# Reading a nanobody interface, mutation by mutation

The target is a YncE family protein from Bacillus cereus: MAYVTHQNTYNVSIIDTSTNMVTTTVTVGTQPSGVAITPDGSLAYVVNRISNNVSVIDTSTNMVTTTVTVGDGPRGVAITPDGLFAYVTNQYSNNVSVIDTSSNTVIATVLVDSRPAGIAIK

The binder is a 120-residue nanobody that starts as: QVQLQESGGGLVQAGGSLRLSCAASGSTSIINAMGWYRQAPGKEREFVAGISSRGWADYADSVKGRFTISRDNDTVYLQMNSLKPEDTAVYYCAADVQRRTTPPTIEIYWGQGTQVTVSS

Predicted complex (target, then binder):
């Protein structure tokens, strides 16, 4: 399954990669931007840029199970290889929110230089 | 449950200005973001501008520097300056509403639209 954000809408499209067809859409927040999936494939984290939050999607049901408030203007998200933490860049508050994926709460906010955007974690 | 009421559309000559407003009412839910979208005849609805509950805003590239979005509680405004014929469209207000349910749900509410026509 592939999860595709639509920046000019409120939706994530889900593509069945075996058929290359859109099977469903999921309503998230305003201006979805970054998306990351946990290494075990169980959760998708979708950054809602104008809503200032992250929608957490259970990939088995394709339903939003929770919404995590982060900083201003979130843009990118990456998940640690062990699946324990999601890092969200907050472009307009110049920091990174660290989300504990087991509790879906922000456990740290890391100050960075101005207007962070993309993020990747090795 | 949320009602969005737009006003301020109309006919204006190129280079002119209009100010749209949209008031949200009828809900105890949290409004996370408000914004403006537009749809020209034969085209898909497109994002124009959005503003968060904390007051920061973002804009489509085609309107940056000409349009300004602002928000006072649950009322959103769009100041449109230096209007071009390409800005002719029905403008829709939208609200991103988080319902106080378990689990919380997100709903997108739309206004009925207001026509903006820019003559050359």
């Amino acid at each position: 399954m592939a999860y595709v954000t639509h920046q000019n809408t409120y939706n994530v499209s889900i593509i069945d990669t075996s058929t290359n067809m859109v099977t469903t859409t999921v309503t998230v927040g305003t201006q979805p931007s970054g998306v990351a999936i946990t290494p075990d494939g169980s959760l998708a984290y979708v950054v809602n840029r104008i809503s200032n939050n992250v929608s957490v999607i259970d990939t088995s049901t394709n339903m939003v199970t929770t919404t995590v408030t982060v900083g201003d203007g979130p843009r990118g998200v990456a998940i640690t290889p062990d699946g324990l933490f999601a890092y969200v860049t907050n472009q307009y508050s110049n920091n990174v929110s660290v989300i504990d994926t087991s509790s879906n709460t922000v456990i740290a906010t890391v100050l960075v230089d101005s207007r962070p955007a993309g993020i990747a974690i090795k | 449950q949320v009602q969005l009421q737009e006003s301020g559309g109309g006919l204006v000559q190129a280079g002119g200005s209009l100010r749209l407003s949209c008031a949200a009412s009828g809900s105890t839910s949290i409004i996370n973001a408000m914004g403006w979208y537009r749809q020209a005849p034969g085209k898909e609805r497109e994002f124009v501008a959005g503003i968060s509950s904390r007051g920061w805003a973002d804009y489509a590239d085609s309107v940056k520097g000409r349009f300004t979005i602002s928000r006072d509680n649950d009322t959103v405004y769009l100041q449109m300056n230096s209007l071009k014929p390409e800005d002719t469209a029905v403008y829709y207000c939208a609200a991103d509403v988080q319902r106080r349910t378990t689990p919380p749900t997100i709903e997108i509410y739309w206004g009925q639209g207001t026509q903006v026509t820019v003559s050359s």

Numbering runs sequentially along each chain, not by an antibody scheme. The site spans target loops bearing Y10, T30, R49, I50, S51, D72 and Y92, which the binder meets with its three CDR loops and framework.

All structures and outcomes here come from computation, not measurement. Each design mutates the best binder so far, the incumbent, and its mutations are kept only if it does better.

## A94G+D96S+I108D

In the binder's CDR3, A94 grazes target Y10, I108 packs against it, and D96 hydrogen-bonds to target T30 and S51. What does A94G+D96S+I108D do to binding?

It impairs predicted binding, and no reliable pose emerges. Shortening a hydrogen-bond partner and putting charge beside an aromatic ring could both contribute.

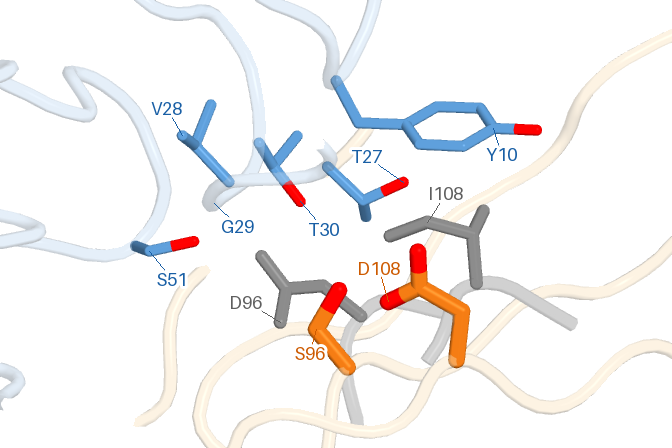
D96S and I108D near target Y10, T30 and S51, with old side chains gray, new ones orange and target residues blue. Each close-up shows one of several predicted models, with close polar atoms joined by dashes; only those that persist from model to model count as bonds in the text.

## I51L+W56L+P103T

Binder I51 (CDR2) and P103 (CDR3) brush target I50 and T65, respectively. W56 (CDR2) spreads across target R49, I50, N52, D72, G73 and Y92. Does I51L+W56L+P103T strengthen or weaken the complex?

It weakens the modelled complex, leaving the pose uncertain. Leucine probably cannot cover tryptophan's broad footprint.

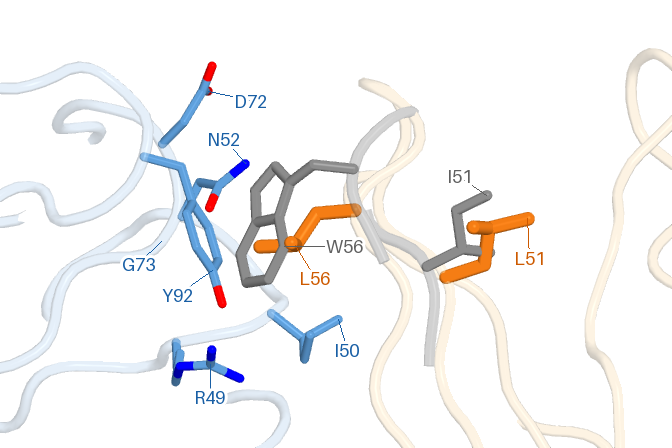
W56L and I51L near target R49, I50 and Y92.

## G50L+R54K

In CDR2, G50 skims target I50, while R54 salt-bridges target D72 and hydrogen-bonds to the V70 backbone. Is G50L+R54K harmful or helpful?

It is predicted to be harmful, with no dependable pose. Lysine keeps the charge but may miss arginine's multiple hydrogen bonds, and leucine adds bulk.

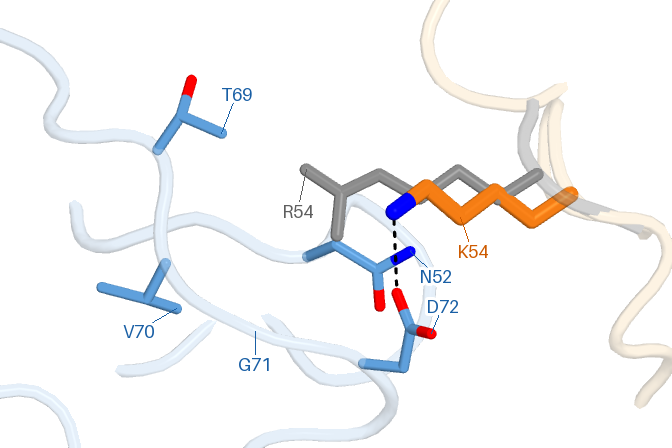
R54K near target V70 and D72.

## S52F+D96Q

Binder S52 (CDR2) rests against target I50, and D96 bonds to target T30 and S51. How does binding fare with S52F+D96Q?

Predicted binding suffers, and the pose is unresolved. Phenylalanine may crowd target I50, while glutamine gives up the charge that accepts hydroxyl hydrogen bonds so well.

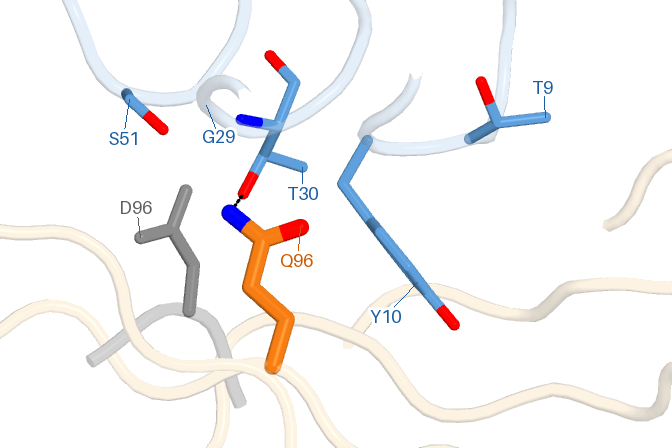
D96Q near target T30 and S51.

## N32E+S52R+D96H

Binder N32 (CDR1) lies against target S51, S52 against target I50, and D96 bonds to target T30 and S51. Is the complex stronger or weaker with N32E+S52R+D96H?

It is computed to be weaker, without a trustworthy pose. Again position 52 grows and 96 loses its acid, so these suspects remain entangled.

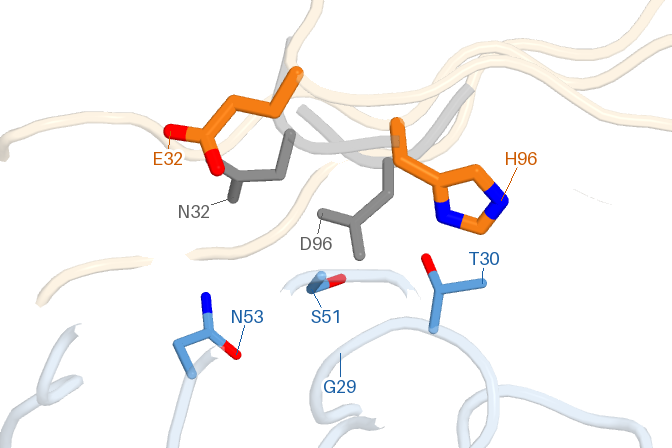
D96H and N32E near target T30, S51 and N53.

## D96E+P104K

Binder D96 bonds to target S51 and to T30's side chain and backbone. P104 (CDR3) has no lasting contact. Does D96E+P104K hurt or help?

It helps the predicted complex and becomes the incumbent. E96 preserves those bonds, and K104 brushes target V64 and T65. Binder N32 gains a bond to the target S51 backbone, and R54 meets target N52. The longer acid may seat the loops better, though either mutation could be responsible.

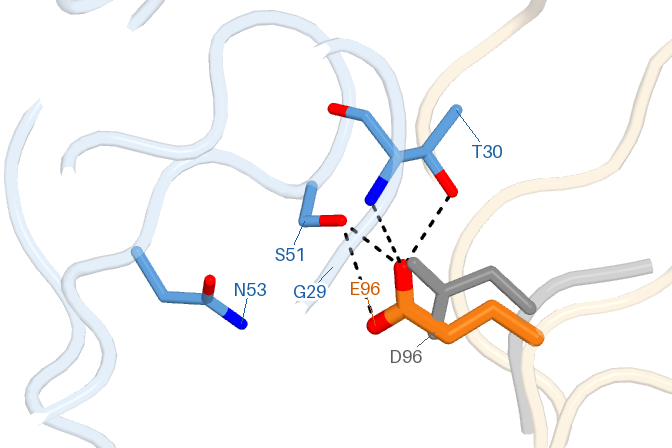
D96E near target T30, S51 and N53.

## S52E+R54E

Binder S52 touches target I50. R54 now contacts target N52, bonds to the V70 and G71 backbone, and pairs with D72. What happens to binding with S52E+R54E?

Predicted binding falls sharply, and no credible pose remains. Glutamate at 54 probably turns attraction to target D72 into repulsion.

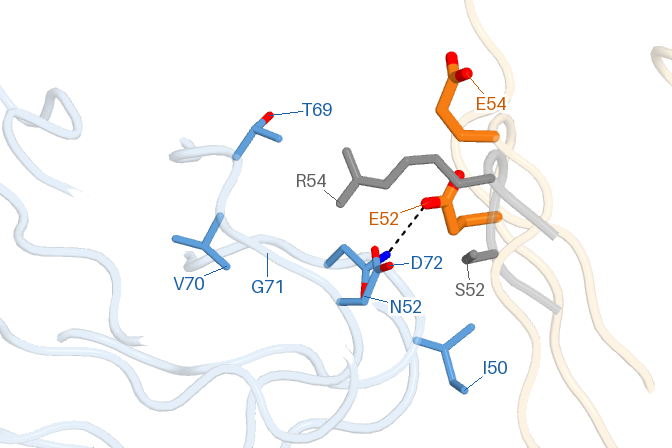
R54E and S52E near target I50, V70 and D72.

## I106R+I108L

In CDR3, I106 leans on target T67 and I108 on target Y10. Does I106R+I108L strengthen or weaken the complex?

It greatly weakens the modelled complex, whose pose becomes uncertain. Both lose a compact beta-branched side chain, which may matter for packing or loop shape.

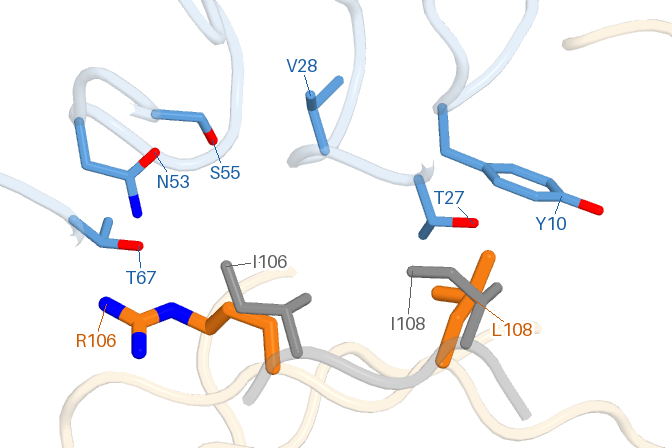
I106R and I108L near target Y10, V28 and T67.

## N32D+S52R+R54H

Binder N32 bonds to the target S51 backbone, S52 touches target I50, and R54 pairs with target D72. Is N32D+S52R+R54H harmful or helpful?

It is predicted to be very harmful, yielding no reliable pose. Histidine, shorter and mostly neutral, probably forfeits the salt bridge, and arginine at 52 may not fit.

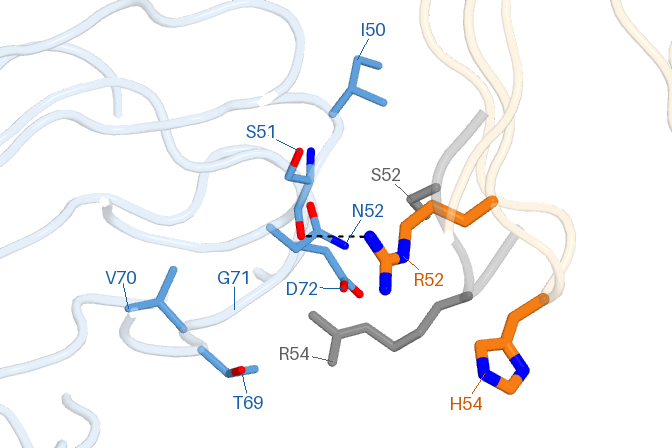
S52R and R54H near target I50, N52 and D72.

## S52T+R54Y

Binder S52 sits against target I50, while R54 holds target V70, G71 and D72. How does S52T+R54Y affect binding?

It badly impairs predicted binding, with no settled pose. Tyrosine cannot form a salt bridge, and even threonine's extra methyl may be unwelcome.

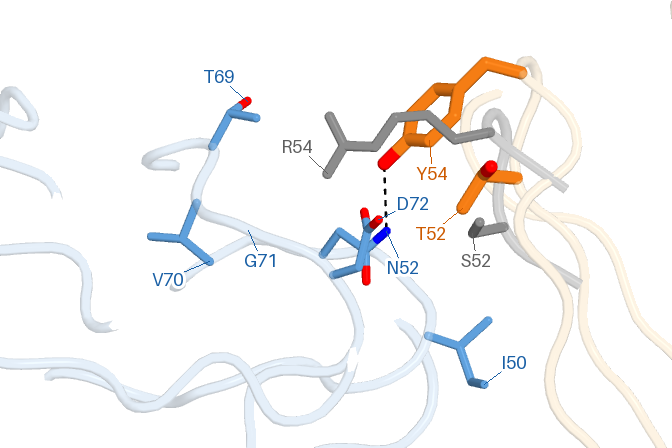
R54Y and S52T near target I50, V70 and D72.

## N32S+W56F

Binder N32 bonds to the target S51 backbone, and W56 covers target R49, I50, G73 and Y92. Does N32S+W56F tighten or loosen the complex?

It loosens the predicted complex. F56 keeps the same neighbors, but S32 loses contact. Although binder E96 gains target G29, A33 slips off target T30 and I50, and S52 off I50. The smaller side chains may support the surrounding packing less well.

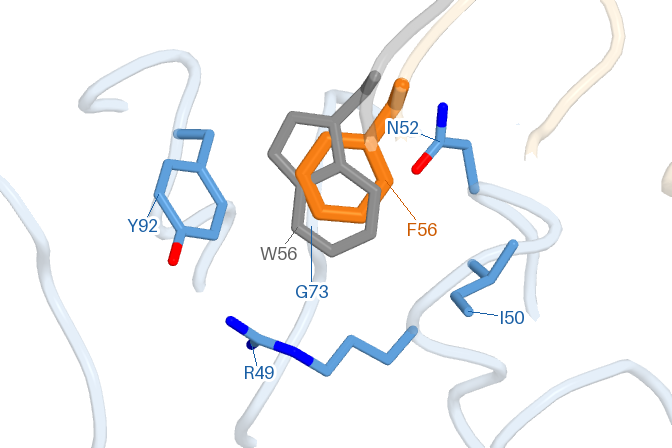
W56F near target R49, I50 and Y92.

## N32F+R54H+I106V

Binder N32 bonds to the target S51 backbone, R54 pairs with target D72, and I106 touches target T67. Does N32F+R54H+I106V hurt or help?

It hurts the computed complex severely, and the pose is unresolved. Losing the salt bridge and N32's hydrogen bond could explain this, so I106V cannot be judged.

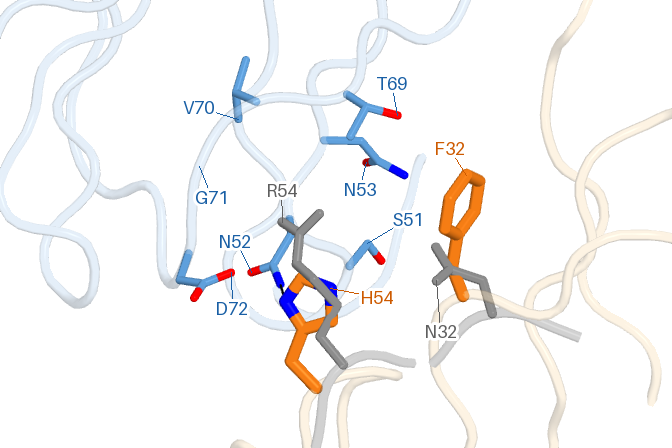
R54H and N32F near target S51, N53 and D72.

## G50M+W56L

Binder G50 grazes target I50, which W56 covers along with target R49, G73 and Y92. What does G50M+W56L do to binding?

Predicted binding drops steeply, with no dependable pose. Losing the aromatic ring is again a plausible cause, though methionine may also fit poorly.

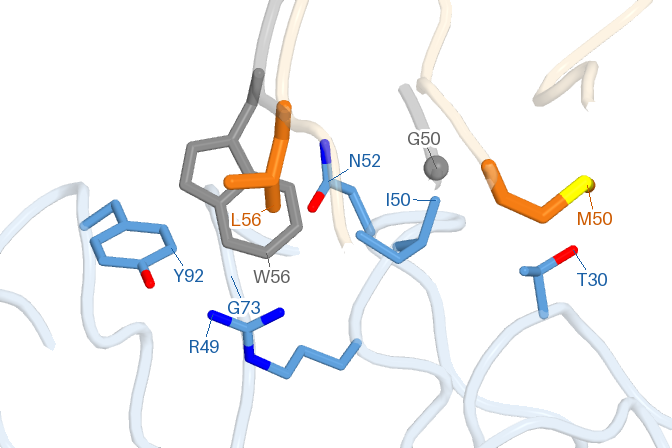
W56L and G50M near target R49, I50 and Y92.

## G50N+S52G

Binder G50 just reaches target I50, and S52 presses against it. Does G50N+S52G strengthen or weaken the complex?

It strengthens the modelled complex and becomes the incumbent. N50 packs against target T30 and I50, while G52 only skims I50. Binder W56 and D58 gain hydrogen bonds to target D72 and Q31, respectively, though N32 loses its bond and A33 and F47 shed some packing. Glycine may make room for asparagine, room that leucine and methionine at 50 never had.

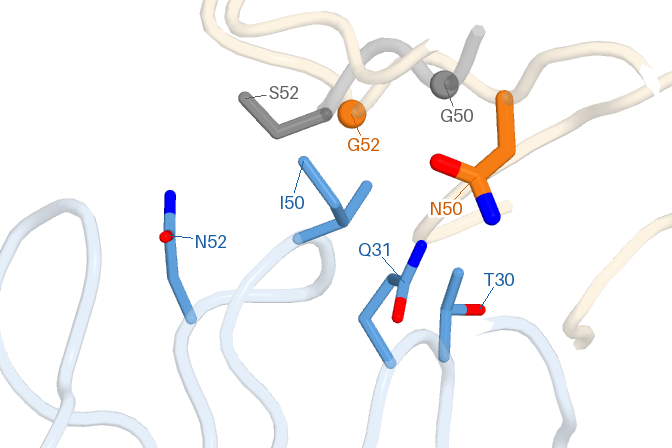
G50N and S52G near target T30, Q31 and I50.

## T28I+I30S

Binder T28 and I30, in CDR1, make no persistent target contact. Is T28I+I30S harmful or helpful?

It is roughly neutral in the prediction, so the incumbent stays. Neither new residue engages the target, which probably explains this, although CDR3 loses a hydrogen bond to target T67 and packing against V28.

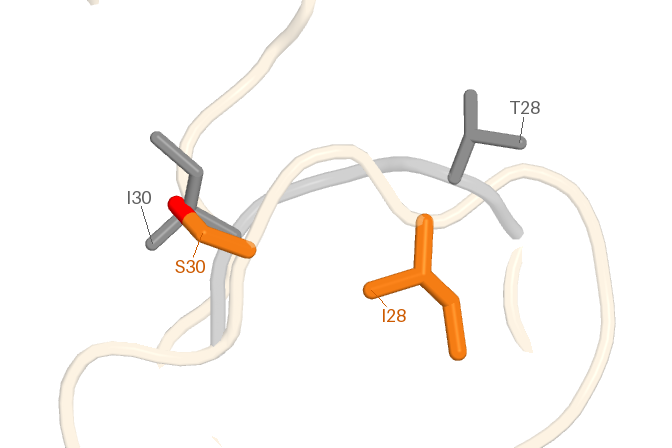
T28I and I30S, with no target residue close enough to draw.

## T28I+A94P+I106V

Binder T28 is off the interface, A94 lies against target Y10, and I106 now touches target V28. How does binding fare with T28I+A94P+I106V?

Predicted binding improves, making this the incumbent. I28 stays clear, P94 keeps target Y10, and V106 moves to target T67. Binder T105 gains target T66 and N32 meets target S51, while K104 loses a bond to T67. Framework Y37 switches its hydrogen bond from target Y10 to the N8 backbone. Proline and valine may settle CDR3, but neither is tested alone.

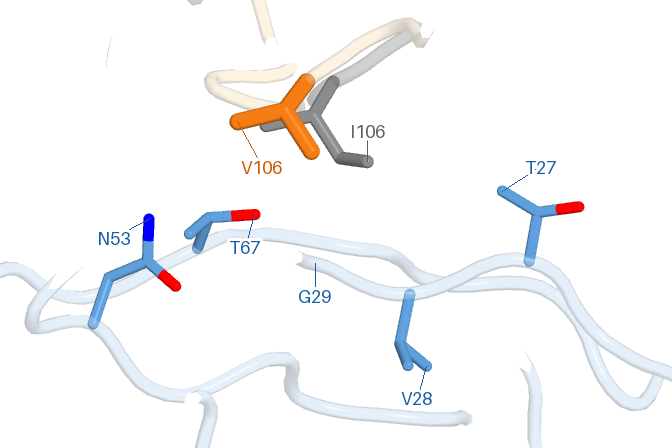
I106V near target V28, N53 and T67.

## D58Y+P94N

Binder D58 (CDR2) salt-bridges target R49, bonds to Q31 and touches I50. P94 rests on target Y10. Is the complex stronger or weaker with D58Y+P94N?

It is predicted to be much weaker. Y58 packs against target Q31 and I50 but loses both polar links, and binder A33, N50 and V106 shed contacts. New hydrogen bonds from N94 to target Y10 and K104 to target T67 apparently cannot compensate.

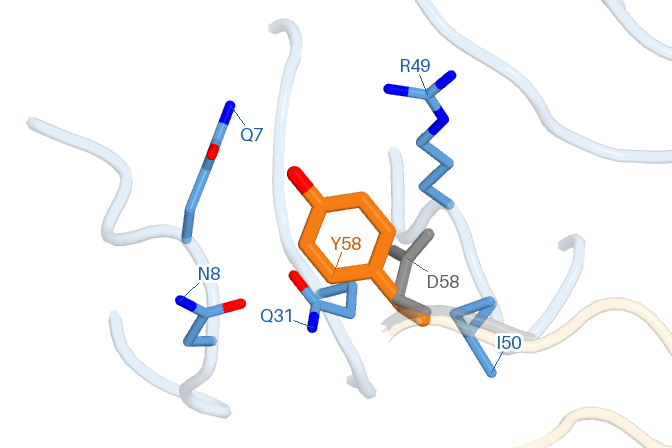
D58Y near target Q31, R49 and I50.

## N32Y+I51V

Binder N32 touches target S51, and I51 brushes target I50. Does N32Y+I51V hurt or help?

It hurts the modelled complex. V51 changes little, and Y32 reaches target S51, N53 and T67. However, binder K104 loses its backbone-to-backbone bond with T67, and T105 leaves target T66. The tyrosine may be displacing CDR3.

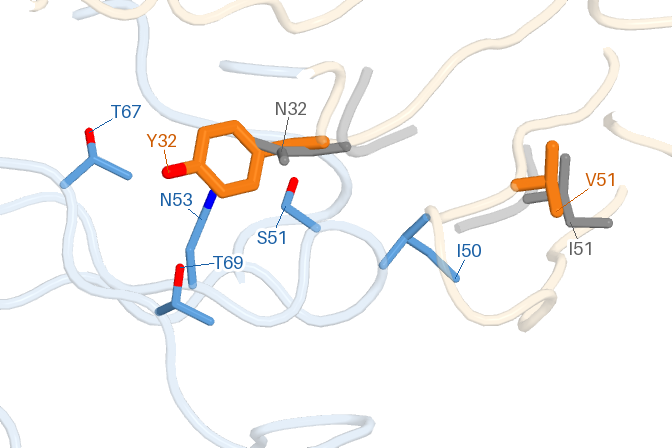
N32Y and I51V near target I50, S51 and T67.

## What this target wants

The best design carries T28I+G50N+S52G+A94P+D96E+P104K+I106V and has a confidently modelled interface, predicted to be far better than the start: QVQLQESGGGLVQAGGSLRLSCAASGSISIINAMGWYRQAPGKEREFVANIGSRGWADYADSVKGRFTISRDNDTVYLQMNSLKPEDTAVYYCPAEVQRRTTPKTVEIYWGQGTQVTVSS

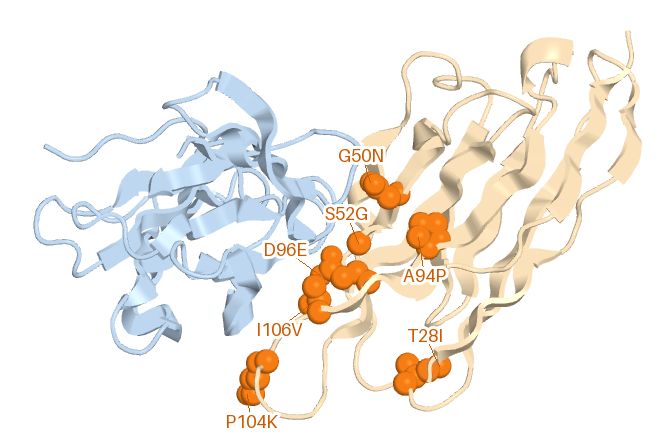
The final complex, with the target pale blue, the binder pale orange and mutated side chains as orange spheres.

Because mutations came in groups, individual preferences are inferences. The predictions favor complementary charges on the binder: R54 for target D72, D58 for target R49, and E96 for the hydrogen-bond donors of target T30, S51 and N53.

They also favor close packing: the broad ring of binder W56 against target D72 and Y92, and N50, paired with G52, against target T30 and I50. Binder Y37, P94, I108 and W110 surround target Y10, while residues 104 to 106 follow the target strand from V64 to T67, with compact valine at 106.

The predictions argue against replacing binder R54 or N32, shrinking W56, enlarging position 52, or removing the acids at 58 and 96. Added contacts seem to offer little when they cost a salt bridge or a neighboring loop's grip.